# Mutations in a minibinder against a FeoA family protein

The target was a FeoA family protein from Eggerthellaceae, possibly a single domain of the full protein. Its binding site combined a helical face with neighboring strands and loops, with acidic residues flanking a largely hydrophobic patch.

Target sequence: MSNAMVMEGVRSQACAGPSCQPMPLTFLKSGDTAQVTRVRGKGEVHHHLENLGFVAGASVSVVSEQAGNFIVAIKGAQVALDRSVASKIIVA

Starting 66-residue minibinder: SDEEDIISFIPLLVGTARDPERNAREIRRLLRRLSRRNRRRALRRAERMGGLFERFREVFEEVINQ

Predicted structure:
């Protein structure tokens, strides 16, 4: 008499459907949360964004969007991004 | 282009609160590498950031008036 139970449910559910397609951060609305898939480009902007925590798998939330400027939450801090920079951050 | 990358980087430095003195030095250094036209482009983008820009207004005025 033994009932060995295999651990289940330890993996996150895979995201499916059109809403899981990678897209620029600028497509999110205030209050949306997504995960960074990558940061486009090279150079100082790319490096700085990675240092702020915009790396694959990181959670990002749009706090507000105003006149093309995005206030986003990343790693517990808020950062202001203009639209051009925000568009380099790809999320799903 | 290198100047387009710099113009994009300056607003990011304005929008990042961590170590404003270091960011001010970087903004000054980067602005000096830009043409006069592109310094004004960078200023216009930074000005749209409102109160965050005010911390760096003096740096922009210093370089643009050179």
């Amino acid at each position: 008499m033994s009932n060995a139970m295999v651990m289940e449910g330890v993996r996150s559910q895979a995201c499916a459907g059109p809403s899981c397609q990678p897209m620029p951060l600028t497509f999110l609305k205030s209050g949306d949360t997504a995960q960074v898939t990558r940061v486009r480009g090279k150079g100082e902007v790319h490096h700085h964004l990675e240092n702020l925590g915009f790396v694959a798998g990181a959670s990002v939330s749009v706090v507000s969007e105003q006149a093309g400027n995005f206030i986003v939450a990343i790693k517990g801090a808020q950062v202001a991004l203009d639209r051009s920079v925000a568009s380099k951050i790809i999320v799903a | 282009s290198d100047e387009e990358d710099i113009i994009s980087f300056i607003p990011l430095l304005v929008g990042t609160a961590r170590d404003p003195e270091r960011n001010a030095r970087e903004i000054r250094r980067l602005l000096r590498r830009l043409s006069r036209r592109n310094r004004r482009r960078a200023l216009r983008r930074a000005e749209r950031m409102g109160g965050l820009f005010e911390r760096f207004r003096e740096v922009f005025e210093e370089v643009i008036n050179q």

All structures and binding effects here were predicted by a model and are not experimental findings.

Initially, binder helix 1 lay against target E44, V45, H48, L49, D82 and V85, and binder G15 made a backbone-to-backbone hydrogen bond with target A80. Helix 3 reached target N69, A80 and D82. Each mutant was built from, and compared with, the best design so far, called the reference.

## R45D

R45D, in binder helix 3, was a large predicted loss. The arginine had formed a salt bridge with target D82, and the mutant could not be placed reliably. Facing one carboxylate with another probably turned attraction into repulsion.

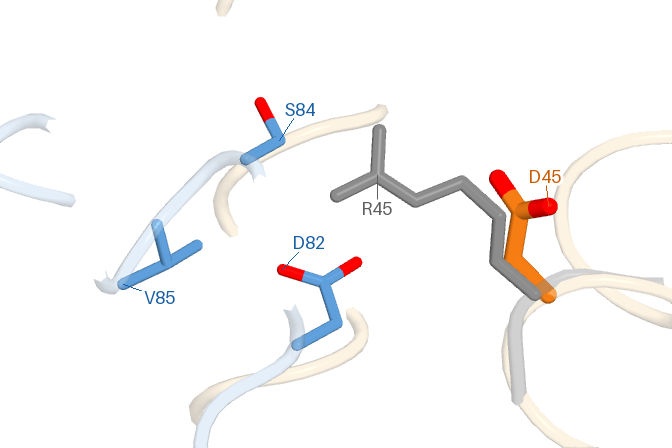
R45D laid onto the earlier pose, with the old side chain gray, the new one orange, and target D82, S84 and V85 blue. Each close-up shows one of several predicted models, with close polar atoms joined by dashes; some don't hold up in repeat predictions, and the text doesn't count them.

## L12F

L12F, in helix 1, made a much poorer predicted binder. The leucine had nestled among target V45, H48, L49 and V85, whereas phenylalanine left the binding mode uncertain. The rigid ring may have been too bulky for this hydrophobic patch.

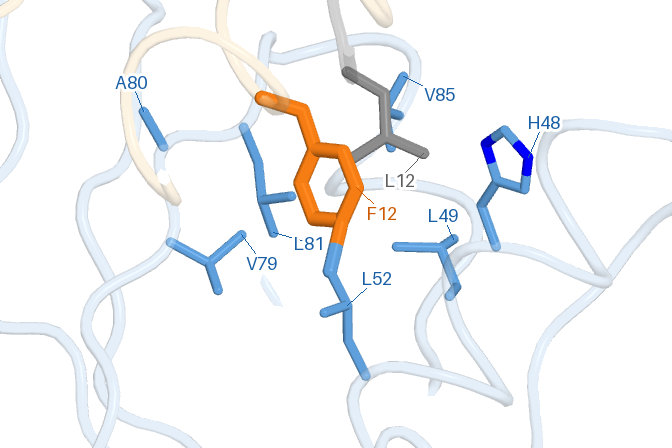
L12F among target H48, L49, L52 and V85.

## D5Y

D5Y, early in helix 1, was computed to be strongly unfavorable. The aspartate had only grazed target V45, yet the mutant had no dependable pose. So slight a contact did not explain the loss, though a large ring may not have fitted there.

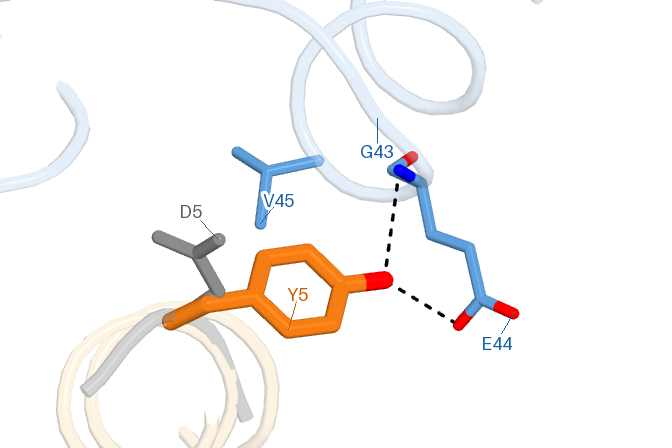
D5Y beside target G43, E44 and V45.

## R48Q

In helix 3, R48Q was predicted to be harmful. Binder R48 had made a backbone hydrogen bond with target N69. Glutamine could in principle have kept it, but the mutant's placement was uncertain and the cause remained unclear.

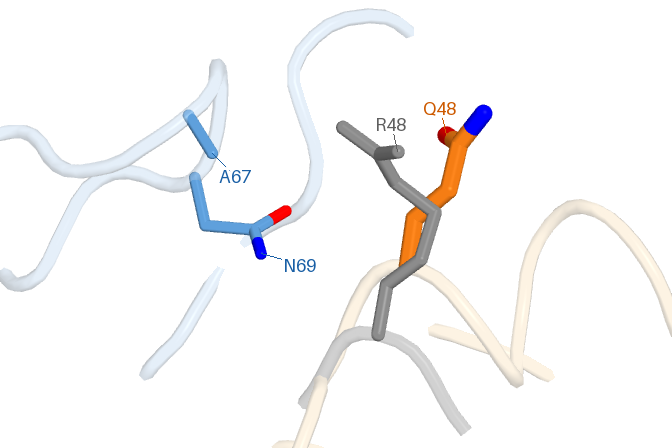
R48Q near target A67 and N69.

## P11I

P11I, in helix 1, brought a predicted gain and became the reference. Proline had rested on target D82, and isoleucine reached target V85 as well, although binder T16 lost its hydrogen bond to target H48. Replacing proline, which lacks a backbone NH, may have let the helix settle better, so the extra contact was not necessarily the cause.

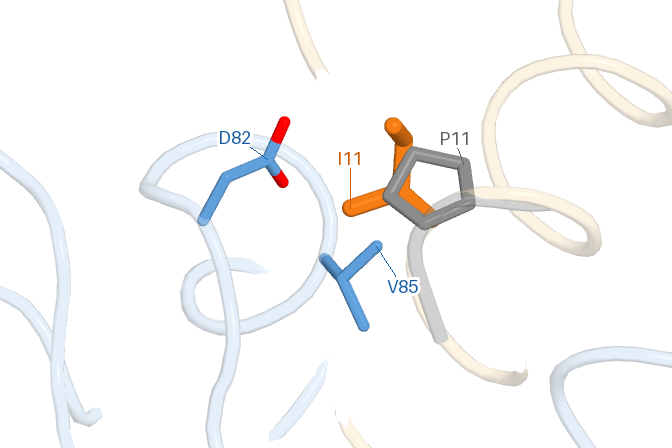
P11I against target D82 and V85.

## L12F on the P11I background

Repeated in the new reference, L12F was again a large predicted loss. Leucine's packing against target V45, H48 and L49 gave way to an unresolved pose. The same result in both backgrounds suggested a local limit on size or shape.

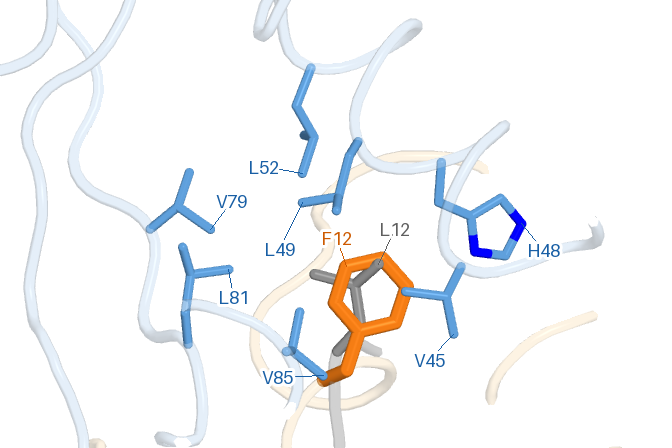
L12F with target V45, H48, L49 and L52.

## R45A

R45A made a poorer predicted binder. Alanine gave up the salt bridge to target D82 and found no lasting contact. Binder I11 also left target V85, while binder T16 regained its hydrogen bond to target H48. Together with R45D, this suggested that positive charge opposite target D82 was useful.

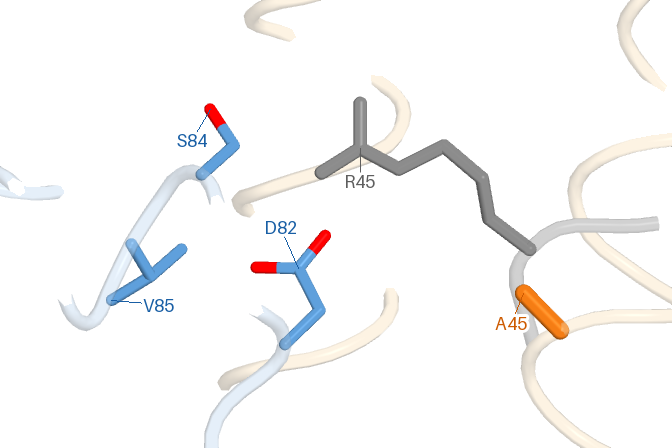
R45A opposite target D82, S84 and V85.

## I11W

I11W was predicted to be very harmful. Isoleucine had lain against target D82 and V85, but no reliable arrangement emerged with tryptophan. Its fused rings may have exceeded the available space.

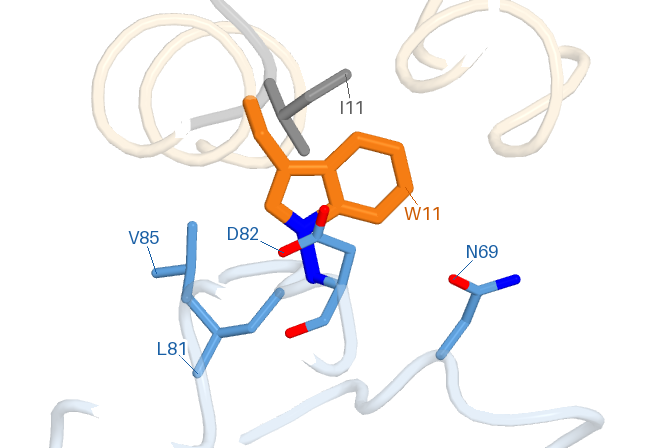
I11W near target N69, L81, D82 and V85.

## F9A

F9A, in helix 1, was computed to be favorable, making P11I+F9A the reference. Alanine kept phenylalanine's contacts with target E44 and V45 but no longer reached target H48. Binder D5 now packed against target G43 and E44 and hydrogen-bonded to the latter's backbone. Removing the ring plausibly let the start of helix 1 approach more closely.

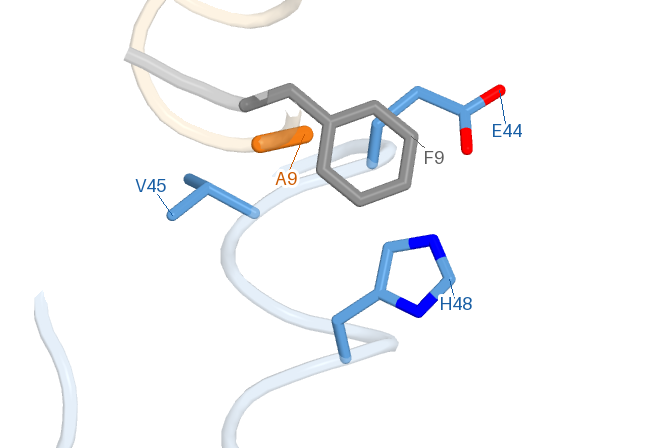
F9A facing target E44, V45 and H48.

## L52M

L52M, in binder helix 4, was predicted to be harmless but offered no gain and was not kept. Leucine and methionine both merely brushed target A80, consistent with a conservative swap at the interface's edge.

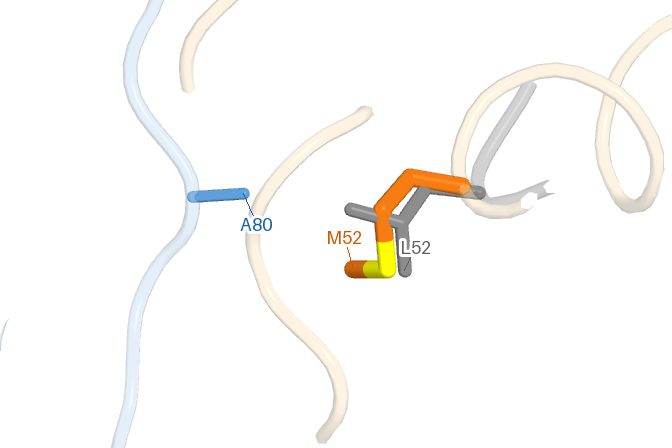
Binder L52M near target A80.

## E26N

E26N, in helix 2, produced a predicted loss. The glutamate had packed against target H48 while sitting near the like charge of target E44. Asparagine made no persistent contact, and the salt bridge from binder R29 to target E44 disappeared. These losses apparently outweighed any relief from repulsion.

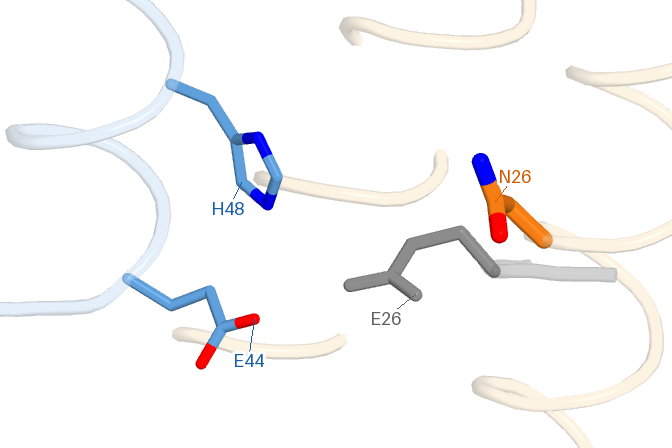
E26N beside target E44 and H48.

## D5N

D5N was computed to be about neutral, and the reference stayed. Aspartate had packed against target G43 and E44 and hydrogen-bonded to the backbone of target E44 and V45. Asparagine instead bonded to the backbone of target K42 and leaned on target V45. Unlike tyrosine earlier, either small polar residue seemed able to engage the start of the target helix.

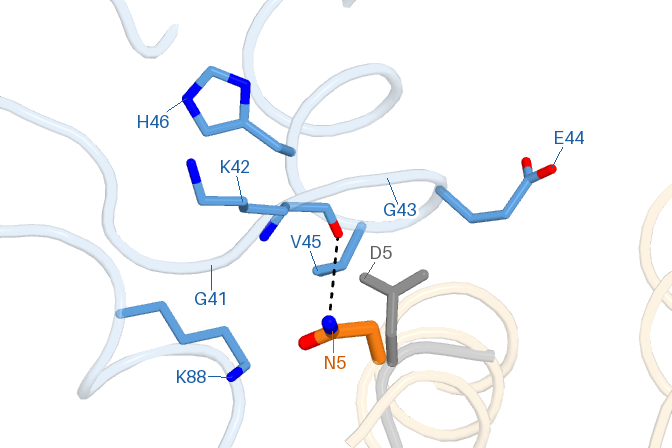
D5N alongside target K42, G43, E44 and V45.

## I11N

I11N left predicted binding essentially unchanged and was not adopted. Isoleucine's packing against target D82 and V85 dwindled to a faint touch on the former. Binder L13 gained contact with target H48, while binder S8 lost target V45. Hydrophobic packing at position 11 therefore appeared dispensable.

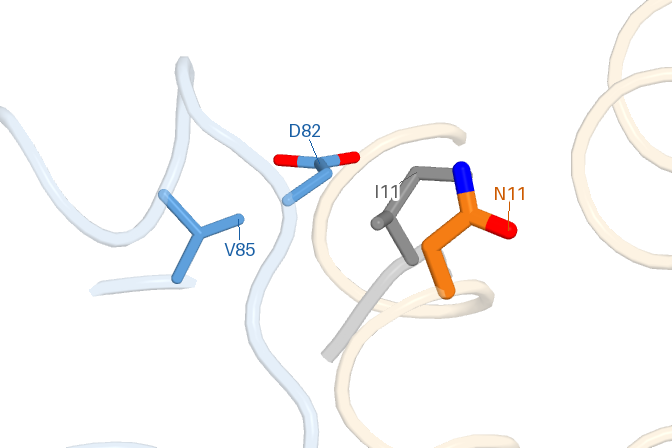
I11N next to target D82 and V85.

## R33P

R33P, in helix 2, was predicted to be harmless, though it was not carried forward. The arginine's salt bridge to target E44 vanished, and proline supplied no stable replacement. That bridge may have been redundant with the one from binder R29. The contacts did not explain why the helix tolerated proline.

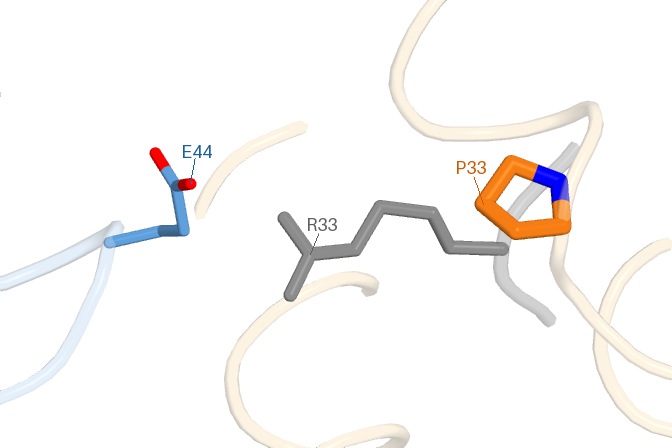
R33P near target E44.

## L30R

L30R, also in helix 2, gave neither a predicted gain nor a loss, and leucine stayed. Arginine preserved the packing against target E44 and added a salt bridge to it. However, binder R29 lost its own bridge, binder D5 came near the like charge of target E44, and binder A9 left target V45. The changes probably canceled out.

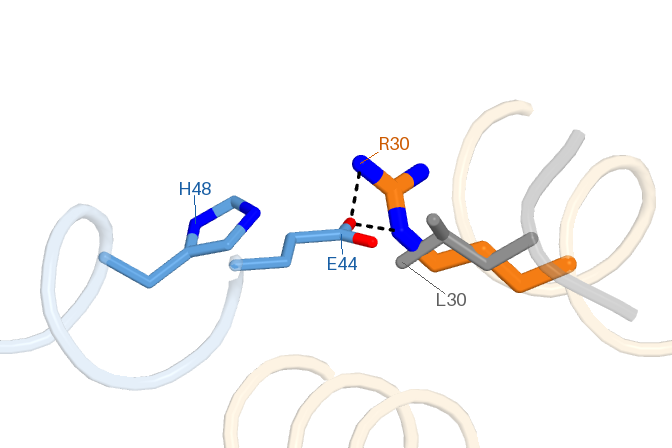
L30R with target E44 and H48.

## L30I

L30I made a far poorer predicted binder. Isoleucine did not maintain leucine's contact with target E44, and binder D5 lost both its packing there and its hydrogen bond to the backbone of target V45. Branching next to the backbone may have denied isoleucine the reach that leucine and arginine shared.

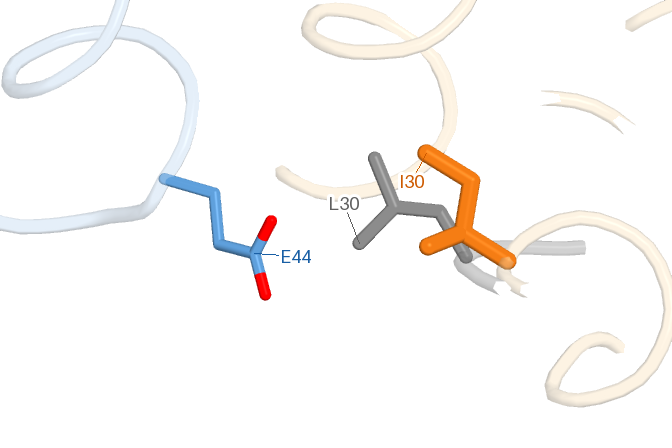
L30I opposite target E44.

## I11Y

I11Y was computed to be roughly neutral and was not retained. Tyrosine kept the contact with target D82 but not target V85. As with asparagine, binder L13 gained target H48 and binder S8 lost target V45. The position seemed to accept a single ring, although tryptophan had been tested before F9A, so size may not have been the only difference.

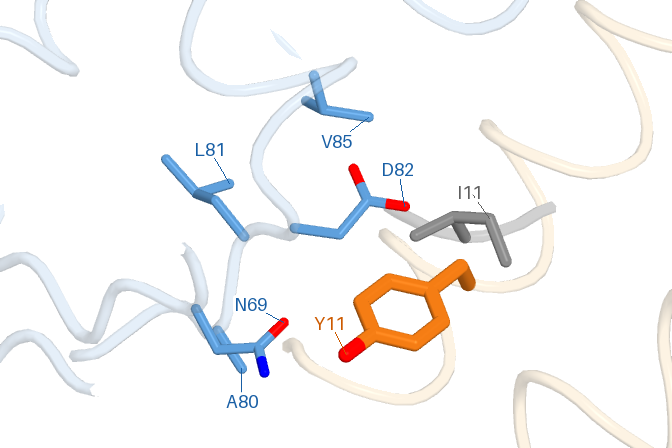
I11Y among target N69, A80, D82 and V85.

## M49R

M49R, in helix 3, made a better predicted binder and became the reference. Arginine packed against target A80 as methionine had, without a new salt bridge. Elsewhere, binder L13, T16 and R18 gained packing against target H48, L52 and A77, respectively. Binder S8 lost target V45, and binder I11 lost target D82 and V85. The benefit may have come from a shift toward the end of helix 1 and the following loop.

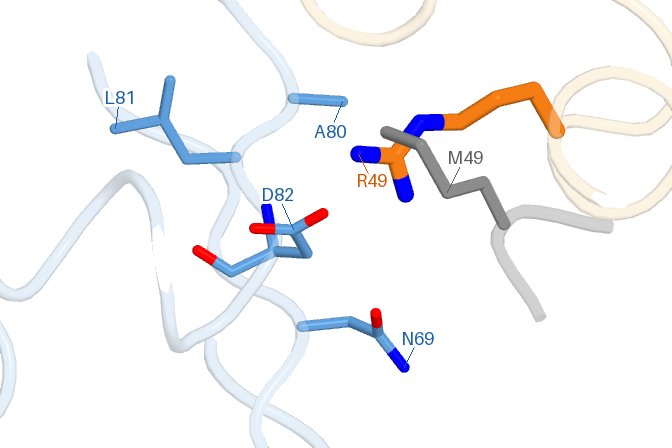
M49R near target N69, A80, L81 and D82.

## F9A+P11I+M49R

The best design overall carried F9A+P11I+M49R. It was a far better predicted binder than the start, with a confidently modelled interface.

Final sequence: SDEEDIISAIILLVGTARDPERNAREIRRLLRRLSRRNRRRALRRAERRGGLFERFREVFEEVINQ

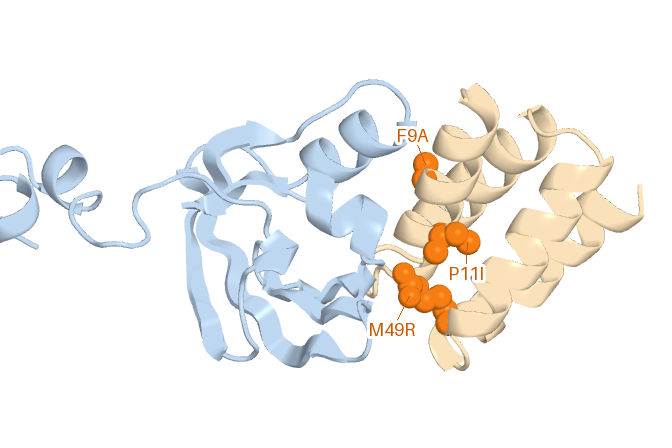
The final complex, with the target pale blue, the binder pale orange and the side chains of F9A+P11I+M49R as orange spheres.

## What the predictions favored

The predictions favored an interface centered on binder helix 1. Leucine suited position 12, against target H48, L49 and L52, with binder L13 also on target H48. Position 9 did better with alanine than phenylalanine, and position 5 suited a small polar residue able to bond to the target backbone. Position 11 did better with isoleucine than proline and also accepted asparagine or tyrosine. Binder G15 retained its backbone bond to target A80, while binder T16 and R18 extended the interface to target L52, K75 and A77, though none of these binder residues was mutated.

Around this center, the predictions favored arginine at binder positions 45, 48 and 49, even though only R49 kept a steady target contact in the final model. On helix 2, they favored glutamate at 26 against target H48, and leucine or arginine at 30 against target E44. Binder R29 and R33 both bridged to target E44, but the R33 bridge appeared expendable.

The mutations to avoid, by these predictions, were tyrosine at binder position 5, tryptophan at 11, phenylalanine at 12, asparagine at 26, isoleucine at 30, glutamine at 48, and removal or especially reversal of the positive charge at 45.